# Mutating a nanobody against HesB

The surface this nanobody covers on HesB, an Fe-S cluster assembly protein from Actinomycetes, is built largely from beta strands. It offers small and hydrophobic side chains, backbone groups available for hydrogen bonding, and a neighboring loop that carries a proline and a glutamate.

Target sequence: MLQLTENATTIVRSISEQSQGAGLRLASNAEPDGALSAALVPTAEAEDQVIEQEGARVFLDQGAAAELDDKILDAGMDASGNVQFGISQQG

Starting nanobody: EVQLVESGGGLVQPGRSLTLSCAASGFTSGILSMGWYRQAPGKQRELVAAIMGGKPEYADSVKGRFTISRDNAKNSIYLQMNSLRPEDTALYYCAAIRGGDYLTLYWGQGTQVTVSS

Here is the predicted structure of the unmutated complex.
């Protein structure tokens, strides 16, 4: 199961607390090259894996759930103050 | 430099319509998704609508009244807001996620929509 760092949890929670049901959706099923796509969405799709951690919501389509099962989502800010998300390997 | 510029806000009477526009510039490529948020006075910012891979999604409070669309050639999104109500009064923000080495979330400055008699 995808794990969130403390930084990612804090940032995604900020987004989720703004709207009931909102979260970060990660998807790979619709991408022809298997690349990960991402959106802030107001609700999960019916078949998404839902990861909820301390008020942070992350939604994964079936392909993303499989691909990210052994990964970590991290987040931080760039020099201009924009949020950046990164994916890395667990342990 | 990446910029999101909103426009189309204004003062309207209940029941009327507005169209918001957001133009994205400074993106070389890799816009994965775009969406609209709003923040009403005294409330937290909430997600209104998003479009990912051509598929729109809406908050329950606006479903059936608002329509998001995207023009990929212009790197722009639009929010058609019909049947406006006083509770739709808010500062409306455009947001985008860019792919690449990292997924980066960008925000615009906002455009004010006021629905009042």
């Amino acid at each position: 199961m995808l794990q969130l760092t403390e930084n990612a949890t804090t940032i995604v929670r900020s987004i989720s607390e703004q709207s009931q049901g909102a979260g970060l959706r990660l998807a790979s099923n619709a991408e022809p090259d298997g690349a990960l796509s991402a959106a802030l969405v107001p609700t999960a799709e019916a078949e998404d894996q839902v990861i909820e951690q301390e008020g942070a919501r992350v939604f994964l389509d079936q392909g993303a759930a499989a691909e990210l099962d052994d990964k970590i989502l991290d987040a931080g800010m760039d020099a201009s103050g924009n949020v950046q998300f990164g994916i890395s390997q667990q342990g | 430099e990446v910029q999101l510029v909103e426009s189309g806000g204004g003062l309207v009477q209940p029941g009327r319509s507005l169209t918001l526009s957001c133009a994205a510039s400074g993106f070389t490529s890799g816009i994965l998704s775009m969406g609209w948020y709003r923040q009403a006075p005294g409330k937290q910012r909430e997600l209104v609508a998003a479009i990912m891979g051509g598929k729109p999604e809406y908050a329950d409070s606006v479903k059936g009244r608002f329509t998001i669309s995207r023009d990929n050639a212009k790197n722009s999104i639009y929010l058609q807001m019909n049947s406006l109500r006083p509770e739709d009064t808010a500062l409306y923000y455009c947001a985008a996620i860019r792919g690449g080495d990292y997924l980066t979330l960008y925000w615009g400055q906002g455009t004010q929509v006021t629905v009042s008699s």

Residues are numbered sequentially along each chain, rather than by an antibody scheme. All structures and binding effects described here are computed, and none is measured. Each trial mutates the template, meaning the best design so far, which at first is the starting nanobody.

## Trial 1: M52L

M52L is predicted to be strongly deleterious. In the template, Met52 of CDR2 lies against the target's Arg25, Ser37, Ala38 and Ala39, whereas the leucine variant has no reliable placement on HesB. Both side chains are hydrophobic, so the branched leucine may simply fit this surface less well than the slender, flexible methionine.

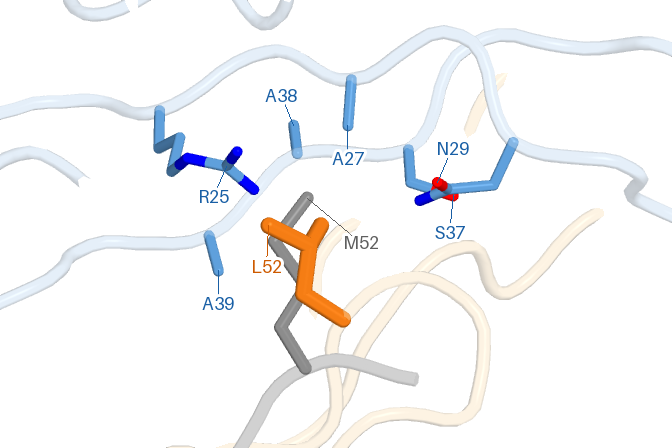
M52L, with the old side chain in gray, the new one in orange and target residues, including Arg25, Ser37, Ala38 and Ala39, in blue. Throughout, dashed lines are the polar contacts of just the one model drawn; the text counts only contacts that most of the models share.

## Trial 2: Y102N

Y102N is predicted to impair binding severely. Tyr102 in CDR3 rests on the target's Gln84, and with asparagine the model finds no convincing complex. A small amide probably cannot replace the broad packing face of a ring.

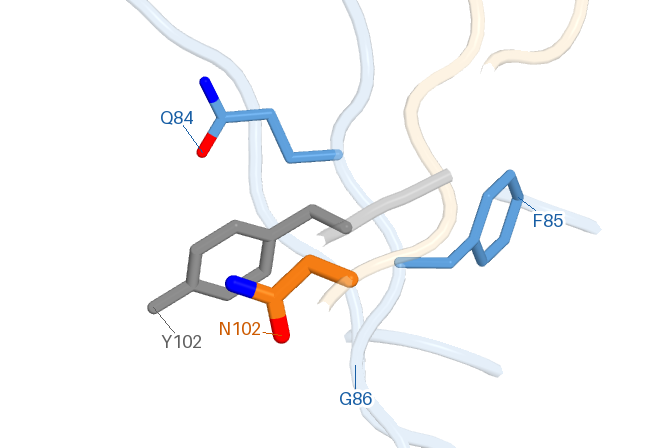
Y102N beside target residues Gln84, Phe85 and Gly86.

## Trial 3: L32Q and M52A

Together, L32Q and M52A underperform badly in silico. The pair makes CDR1's Leu32, which touches the target's Ser37, polar and cuts the binder's Met52 down to a methyl group. Lost hydrophobic packing is a plausible cause, but the variant's position is too uncertain to inspect.

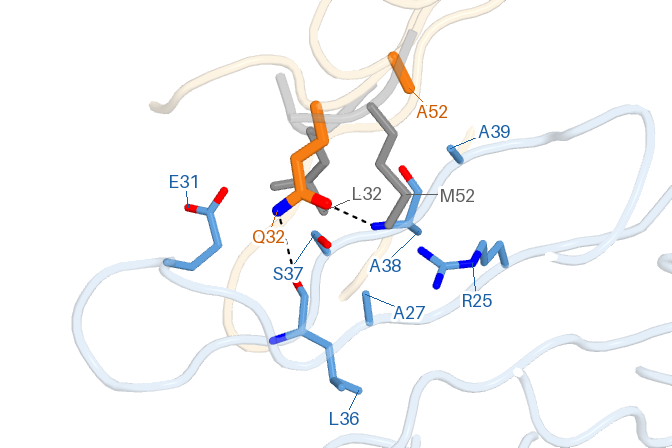
L32Q and M52A near target residues Arg25, Ser37, Ala38 and Ala39.

## Trial 4: L32D and M52E

The variant with L32D and M52E is expected to be a much weaker binder. Two hydrophobic side chains that meet around the target's Ser37 become acids, and no dependable binding mode emerges. Carboxylates are costly to pull out of water, and these may also repel each other.

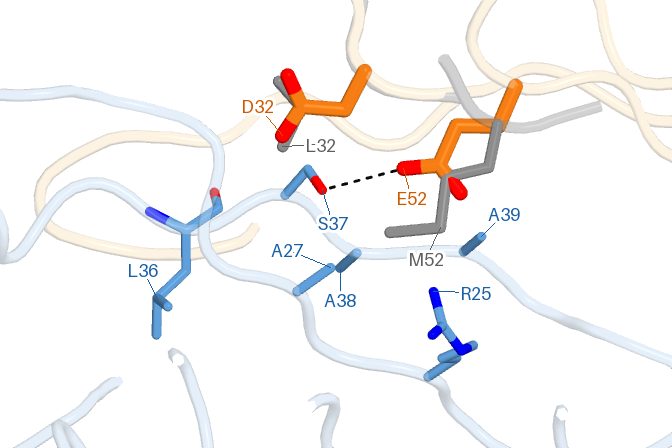
L32D and M52E with target residues Arg25 and Leu36 through Ala39.

## Trial 5: Y58L

Y58L is predicted to be beneficial. Tyrosine and leucine alike only graze the target's Pro42 from this CDR2 position, so local contacts do not explain the gain. Elsewhere, framework Gln44 gains a hydrogen bond to the target's Glu17 and packing against its Gln18, which suggests an indirect effect. Y58L enters the template.

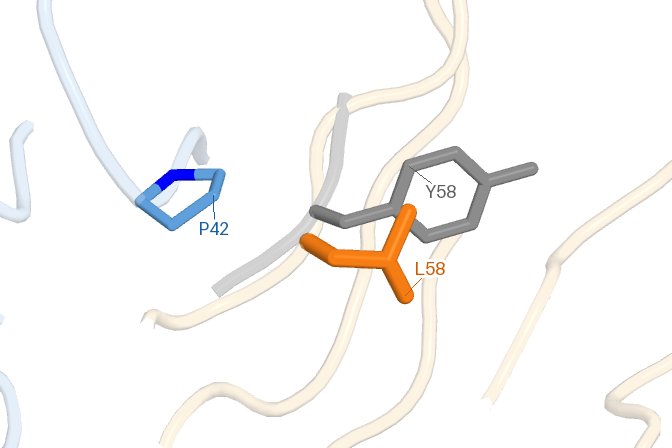
Y58L next to the target's Pro42.

## Trial 6: M52E and E57D

Combining M52E with E57D is predicted to be harmful. The binder's Glu52 hydrogen-bonds to the target's Ser37 and still touches Ala39, but gives up methionine's packing on Arg25, Ala27 and Ala38. In CDR2, Asp57 stays against the target's Pro42 and, like the glutamate before it, holds a negative charge near the target's Glu45. The pair seems to sacrifice packing without relieving repulsion.

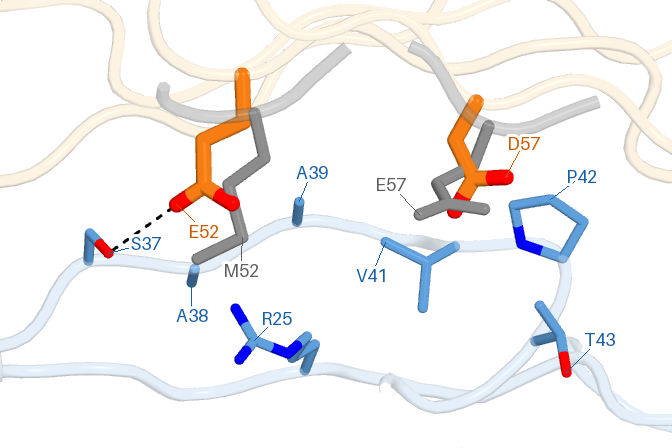
M52E and E57D with target residues including Arg25, Ser37, Ala39 and Pro42.

## Trial 7: L32N and Y102R

L32N with Y102R is predicted to be highly deleterious. The leucine on the target's Ser37 and the tyrosine on its Gln84 both give way to more polar residues, and the nanobody cannot be placed with confidence. Either mutation could be responsible.

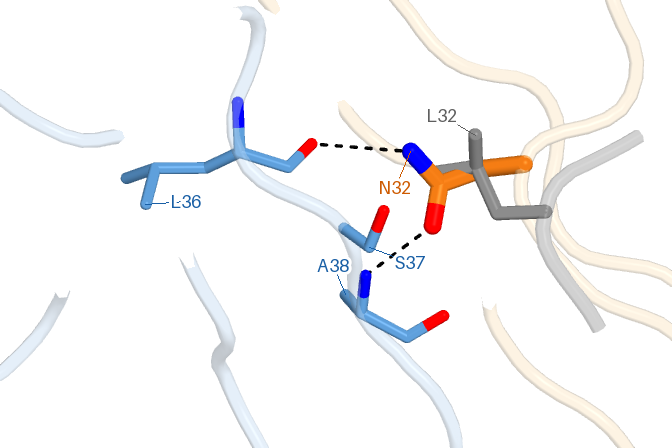
L32N beside target residues Leu36, Ser37 and Ala38.

## Trial 8: E57L and L58G

The E57L and L58G pair is predicted to improve binding. The binder's Leu57 keeps the contact with the target's Pro42, adds Val41 and removes the like charge near Glu45. Its neighbor Gly58 remains at the fringe of the interface. Relief of repulsion is a reasonable explanation, although the glycine's share cannot be separated. Both mutations join the template.

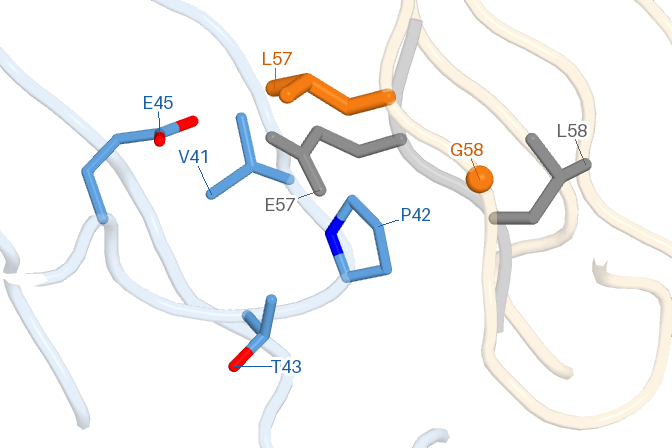
E57L and L58G near target residues Val41, Pro42, Thr43 and Glu45.

## Trial 9: L57N

L57N is predicted to be neutral. Asparagine loses leucine's contact with the target's Val41 and keeps Pro42, while hydrogen-bonding to Glu45 and the backbone of Thr43. Polar bonds appear to offset the lost packing, so two quite different uncharged residues serve about equally. The template keeps Leu57.

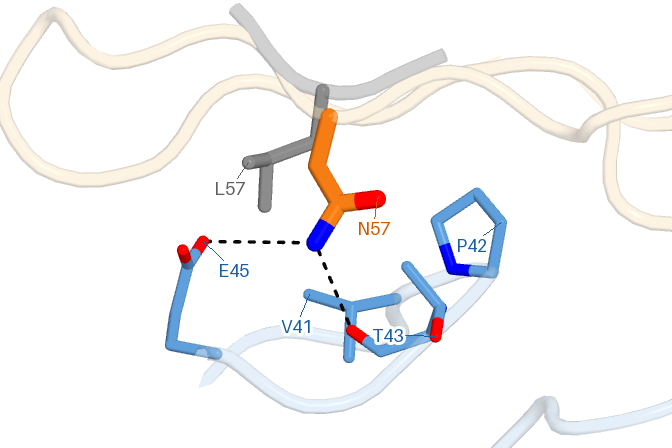
L57N with target residues Val41, Pro42, Thr43 and Glu45.

## Trial 10: A50F and L103S

A50F plus L103S underperforms by a wide margin in silico. In the template, Ala50 of CDR2 just brushes the target's Leu40, while Leu103 of CDR3 sits against the target's Ala38 and Phe85 and bonds to the latter backbone to backbone. The variant yields no trustworthy complex, perhaps through crowding at the first site, lost packing at the second, or both.

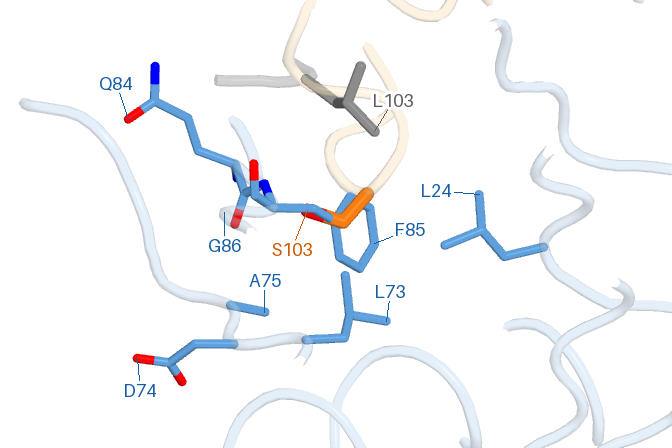
L103S, laid onto the earlier design's pose, near target residues including Leu24, Gln84 and Phe85.

## Trial 11: L32R

L32R is predicted to impair binding. Arginine retains the contact with the target's Ser37 and reaches Glu31, but the binder's Leu57 and Ile97 lose their packing on the target's Pro42 and Leu40, respectively. Accommodating the long, charged side chain may shift the nanobody off more useful contacts.

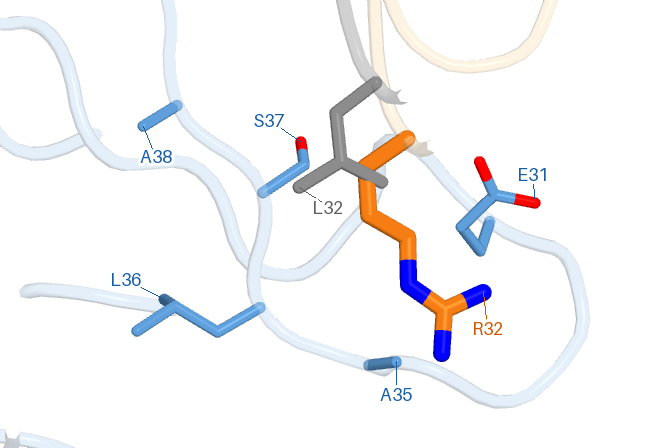
L32R with target residues including Glu31 and Ser37.

## Trial 12: L32H and A59I

With L32H and A59I, the nanobody is expected to be a far weaker binder. Its His32 still meets the target's Ser37, while Ile59 in CDR2 lacks even alanine's faint contact with the target's Pro42. The binder's Leu57 also leaves that proline, and its Leu47 loses a backbone hydrogen bond to the target's Ser19. These losses suggest a disturbed fit that either mutation could cause.

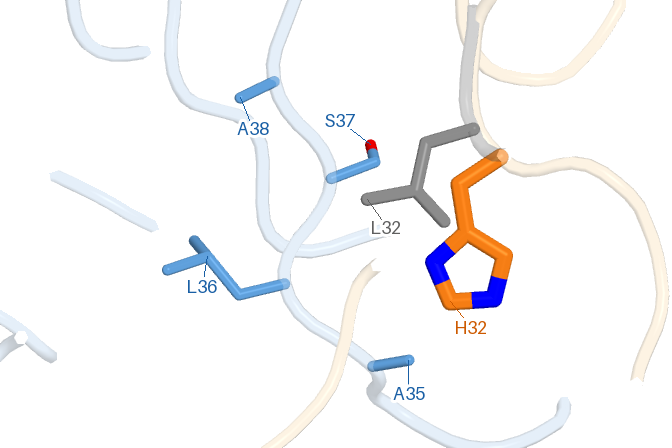
L32H beside target residues Ala35 through Ala38.

## Trial 13: S33I and A50L

S33I and A50L together are predicted to be very harmful. Ser33 in CDR1 hydrogen-bonds to the backbone of the target's Ala38 and touches Ala39. Isoleucine has no hydroxyl for that bond, and leucine adds bulk near the target's Leu40. Space may be tight here, though there is no reliable structure to confirm it.

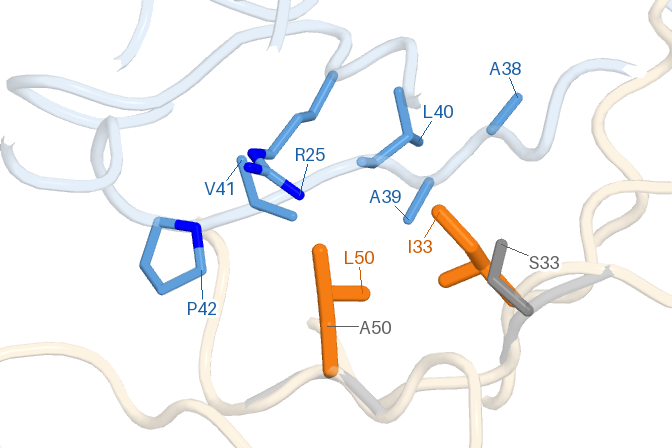
S33I and A50L, laid onto the earlier design's pose, with target residues Arg25 and Ala38 through Pro42.

## Trial 14: L32M and Y102S

Pairing L32M with Y102S is predicted to impair binding greatly. The binder's Met32 keeps the target's Ser37 and adds Leu36. Its Ser102, however, hardly reaches the target's Gln84, Phe85 and Gly86, which tyrosine covers in the template, and its Lys55 loses a salt bridge to the target's Glu45. The missing ring is the likelier cause, given Y102N.

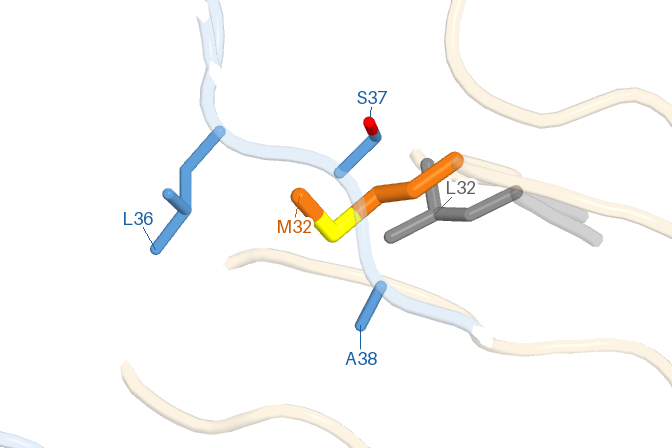
L32M next to target residues Leu36, Ser37 and Ala38.

## Trial 15: L57N and L103F

L57N with L103F outperforms the template in silico. The binder's Asn57 again bonds to the target's Thr43 backbone and Glu45. Its Phe103 preserves leucine's contacts with the target's Ala38 and Phe85, backbone bond included, and extends to Leu36 and Ser37. Since L57N alone is neutral on the same template, the gain probably comes from the larger ring, possibly in concert with the asparagine. Both mutations are carried forward.

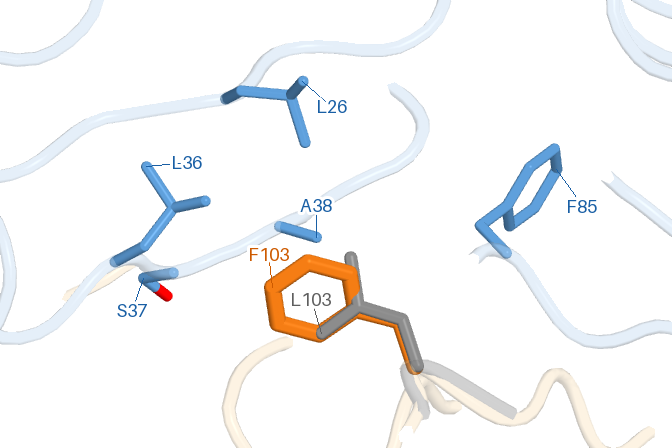
L103F among target residues Leu26, Leu36, Ser37, Ala38 and Phe85.

## Trial 16: S33N and I97N

S33N combined with I97N is predicted to be severely deleterious. The binder's Ser33 and, from CDR3, Ile97 both engage the target's Ala38 and Ala39, and with two asparagines no credible arrangement is found. Amides may be poor partners for this small, nonpolar patch.

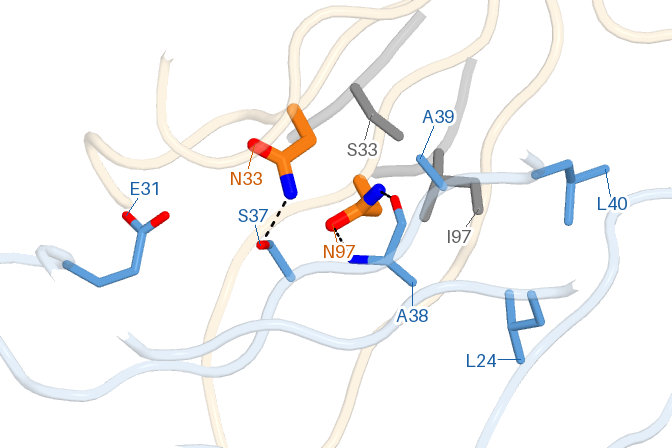
S33N and I97N near target residues including Ala38, Ala39 and Leu40.

## Trial 17: Y102W and F103S

The Y102W and F103S variant is expected to be a weaker binder. Tryptophan covers the same target residues as tyrosine and adds Asp74 and Ala75. Serine keeps the backbone bond to the target's Phe85 but none of phenylalanine's packing. That loss plausibly outweighs anything the tryptophan offers, though Y102W is not tested alone.

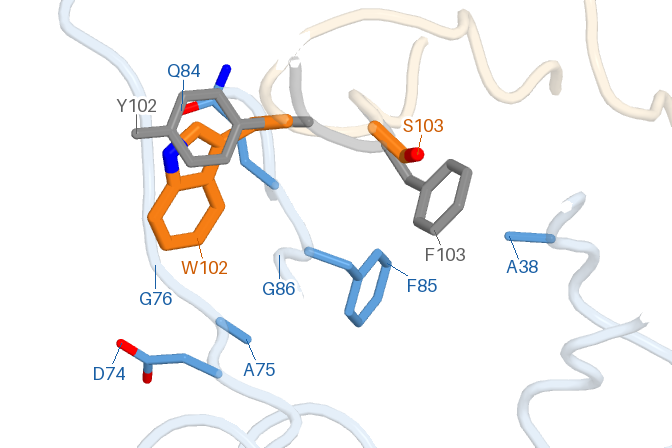
Y102W and F103S with target residues including Ala38, Asp74, Ala75 and Phe85.

## Trial 18: I97K

I97K is predicted to be strongly harmful. Isoleucine lies on the target's Ala38 and Ala39, while the lysine variant settles into no clear position. These alanines offer no countercharge, so burying a lysine against them is probably costly.

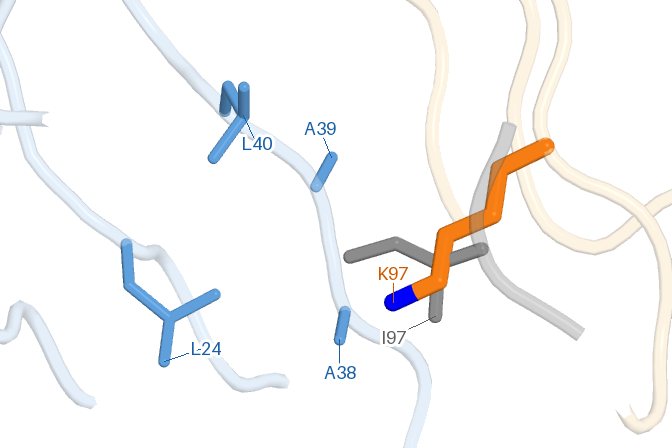
I97K beside target residues Leu24, Ala38, Ala39 and Leu40.

## Trial 19: N57E and I97F

N57E with I97F underperforms in silico. The binder's Phe97 adds the target's Leu24, Leu40 and Phe85 to isoleucine's contacts, but its Leu47 and Leu105 come away from the target's Leu40 and Val83. Meanwhile, the binder's Glu57 trades asparagine's hydrogen bonds for a like charge near the target's Glu45. Repulsion, crowding or both could outweigh the ring's wider reach.

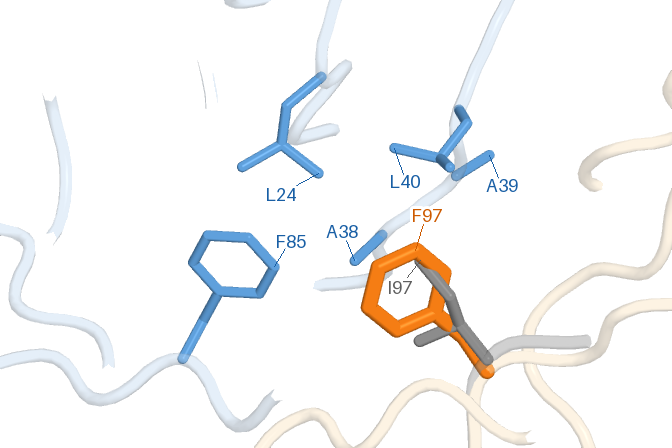
I97F among target residues Leu24, Ala38, Ala39, Leu40 and Phe85.

## The resulting design

The best design is the template from trial 15, which differs from the start by E57N, Y58G and L103F. It is predicted to bind much better than the starting nanobody, and its interface is modelled with confidence.

Final nanobody: EVQLVESGGGLVQPGRSLTLSCAASGFTSGILSMGWYRQAPGKQRELVAAIMGGKPNGADSVKGRFTISRDNAKNSIYLQMNSLRPEDTALYYCAAIRGGDYFTLYWGQGTQVTVSS

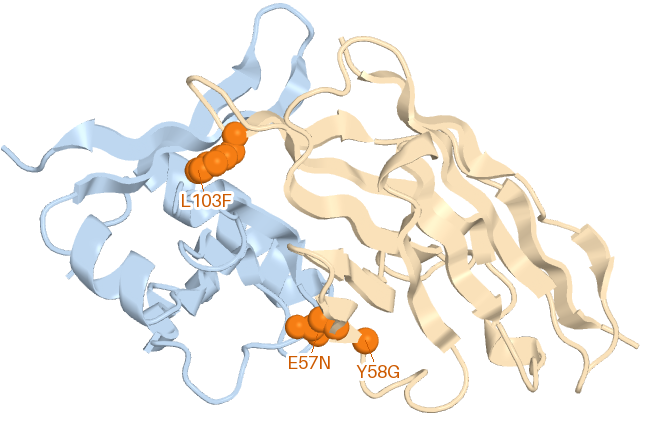
The final complex, with the target in pale blue, the binder in pale orange and the side chains that differ from the start as orange spheres.

## What HesB wants from a binder

The predictions favor hydrophobic cover over the target's strands. On the stretch from Ser37 to Leu40, that means the binder's Leu32, flexible Met52 and nonpolar Ile97, supported by framework Tyr37 and Leu47, with small Ser33 bonding to the target backbone. In CDR3, they favor aromatic rings at 102 and 103, while the backbones of Phe103 and Leu105 pair with the target's Phe85 and Val83.

Near the target's Glu45, they favor an uncharged residue at binder position 57, either leucine or asparagine, alongside the salt bridge from the binder's Lys55.

They disfavor leucine at binder position 52, arginine at 32, lysine at 97 and small polar residues at 102. On the less direct evidence of paired mutations, they also disfavor acids at 52 and 57, serine at 103 and larger side chains at 33, 50 and 59.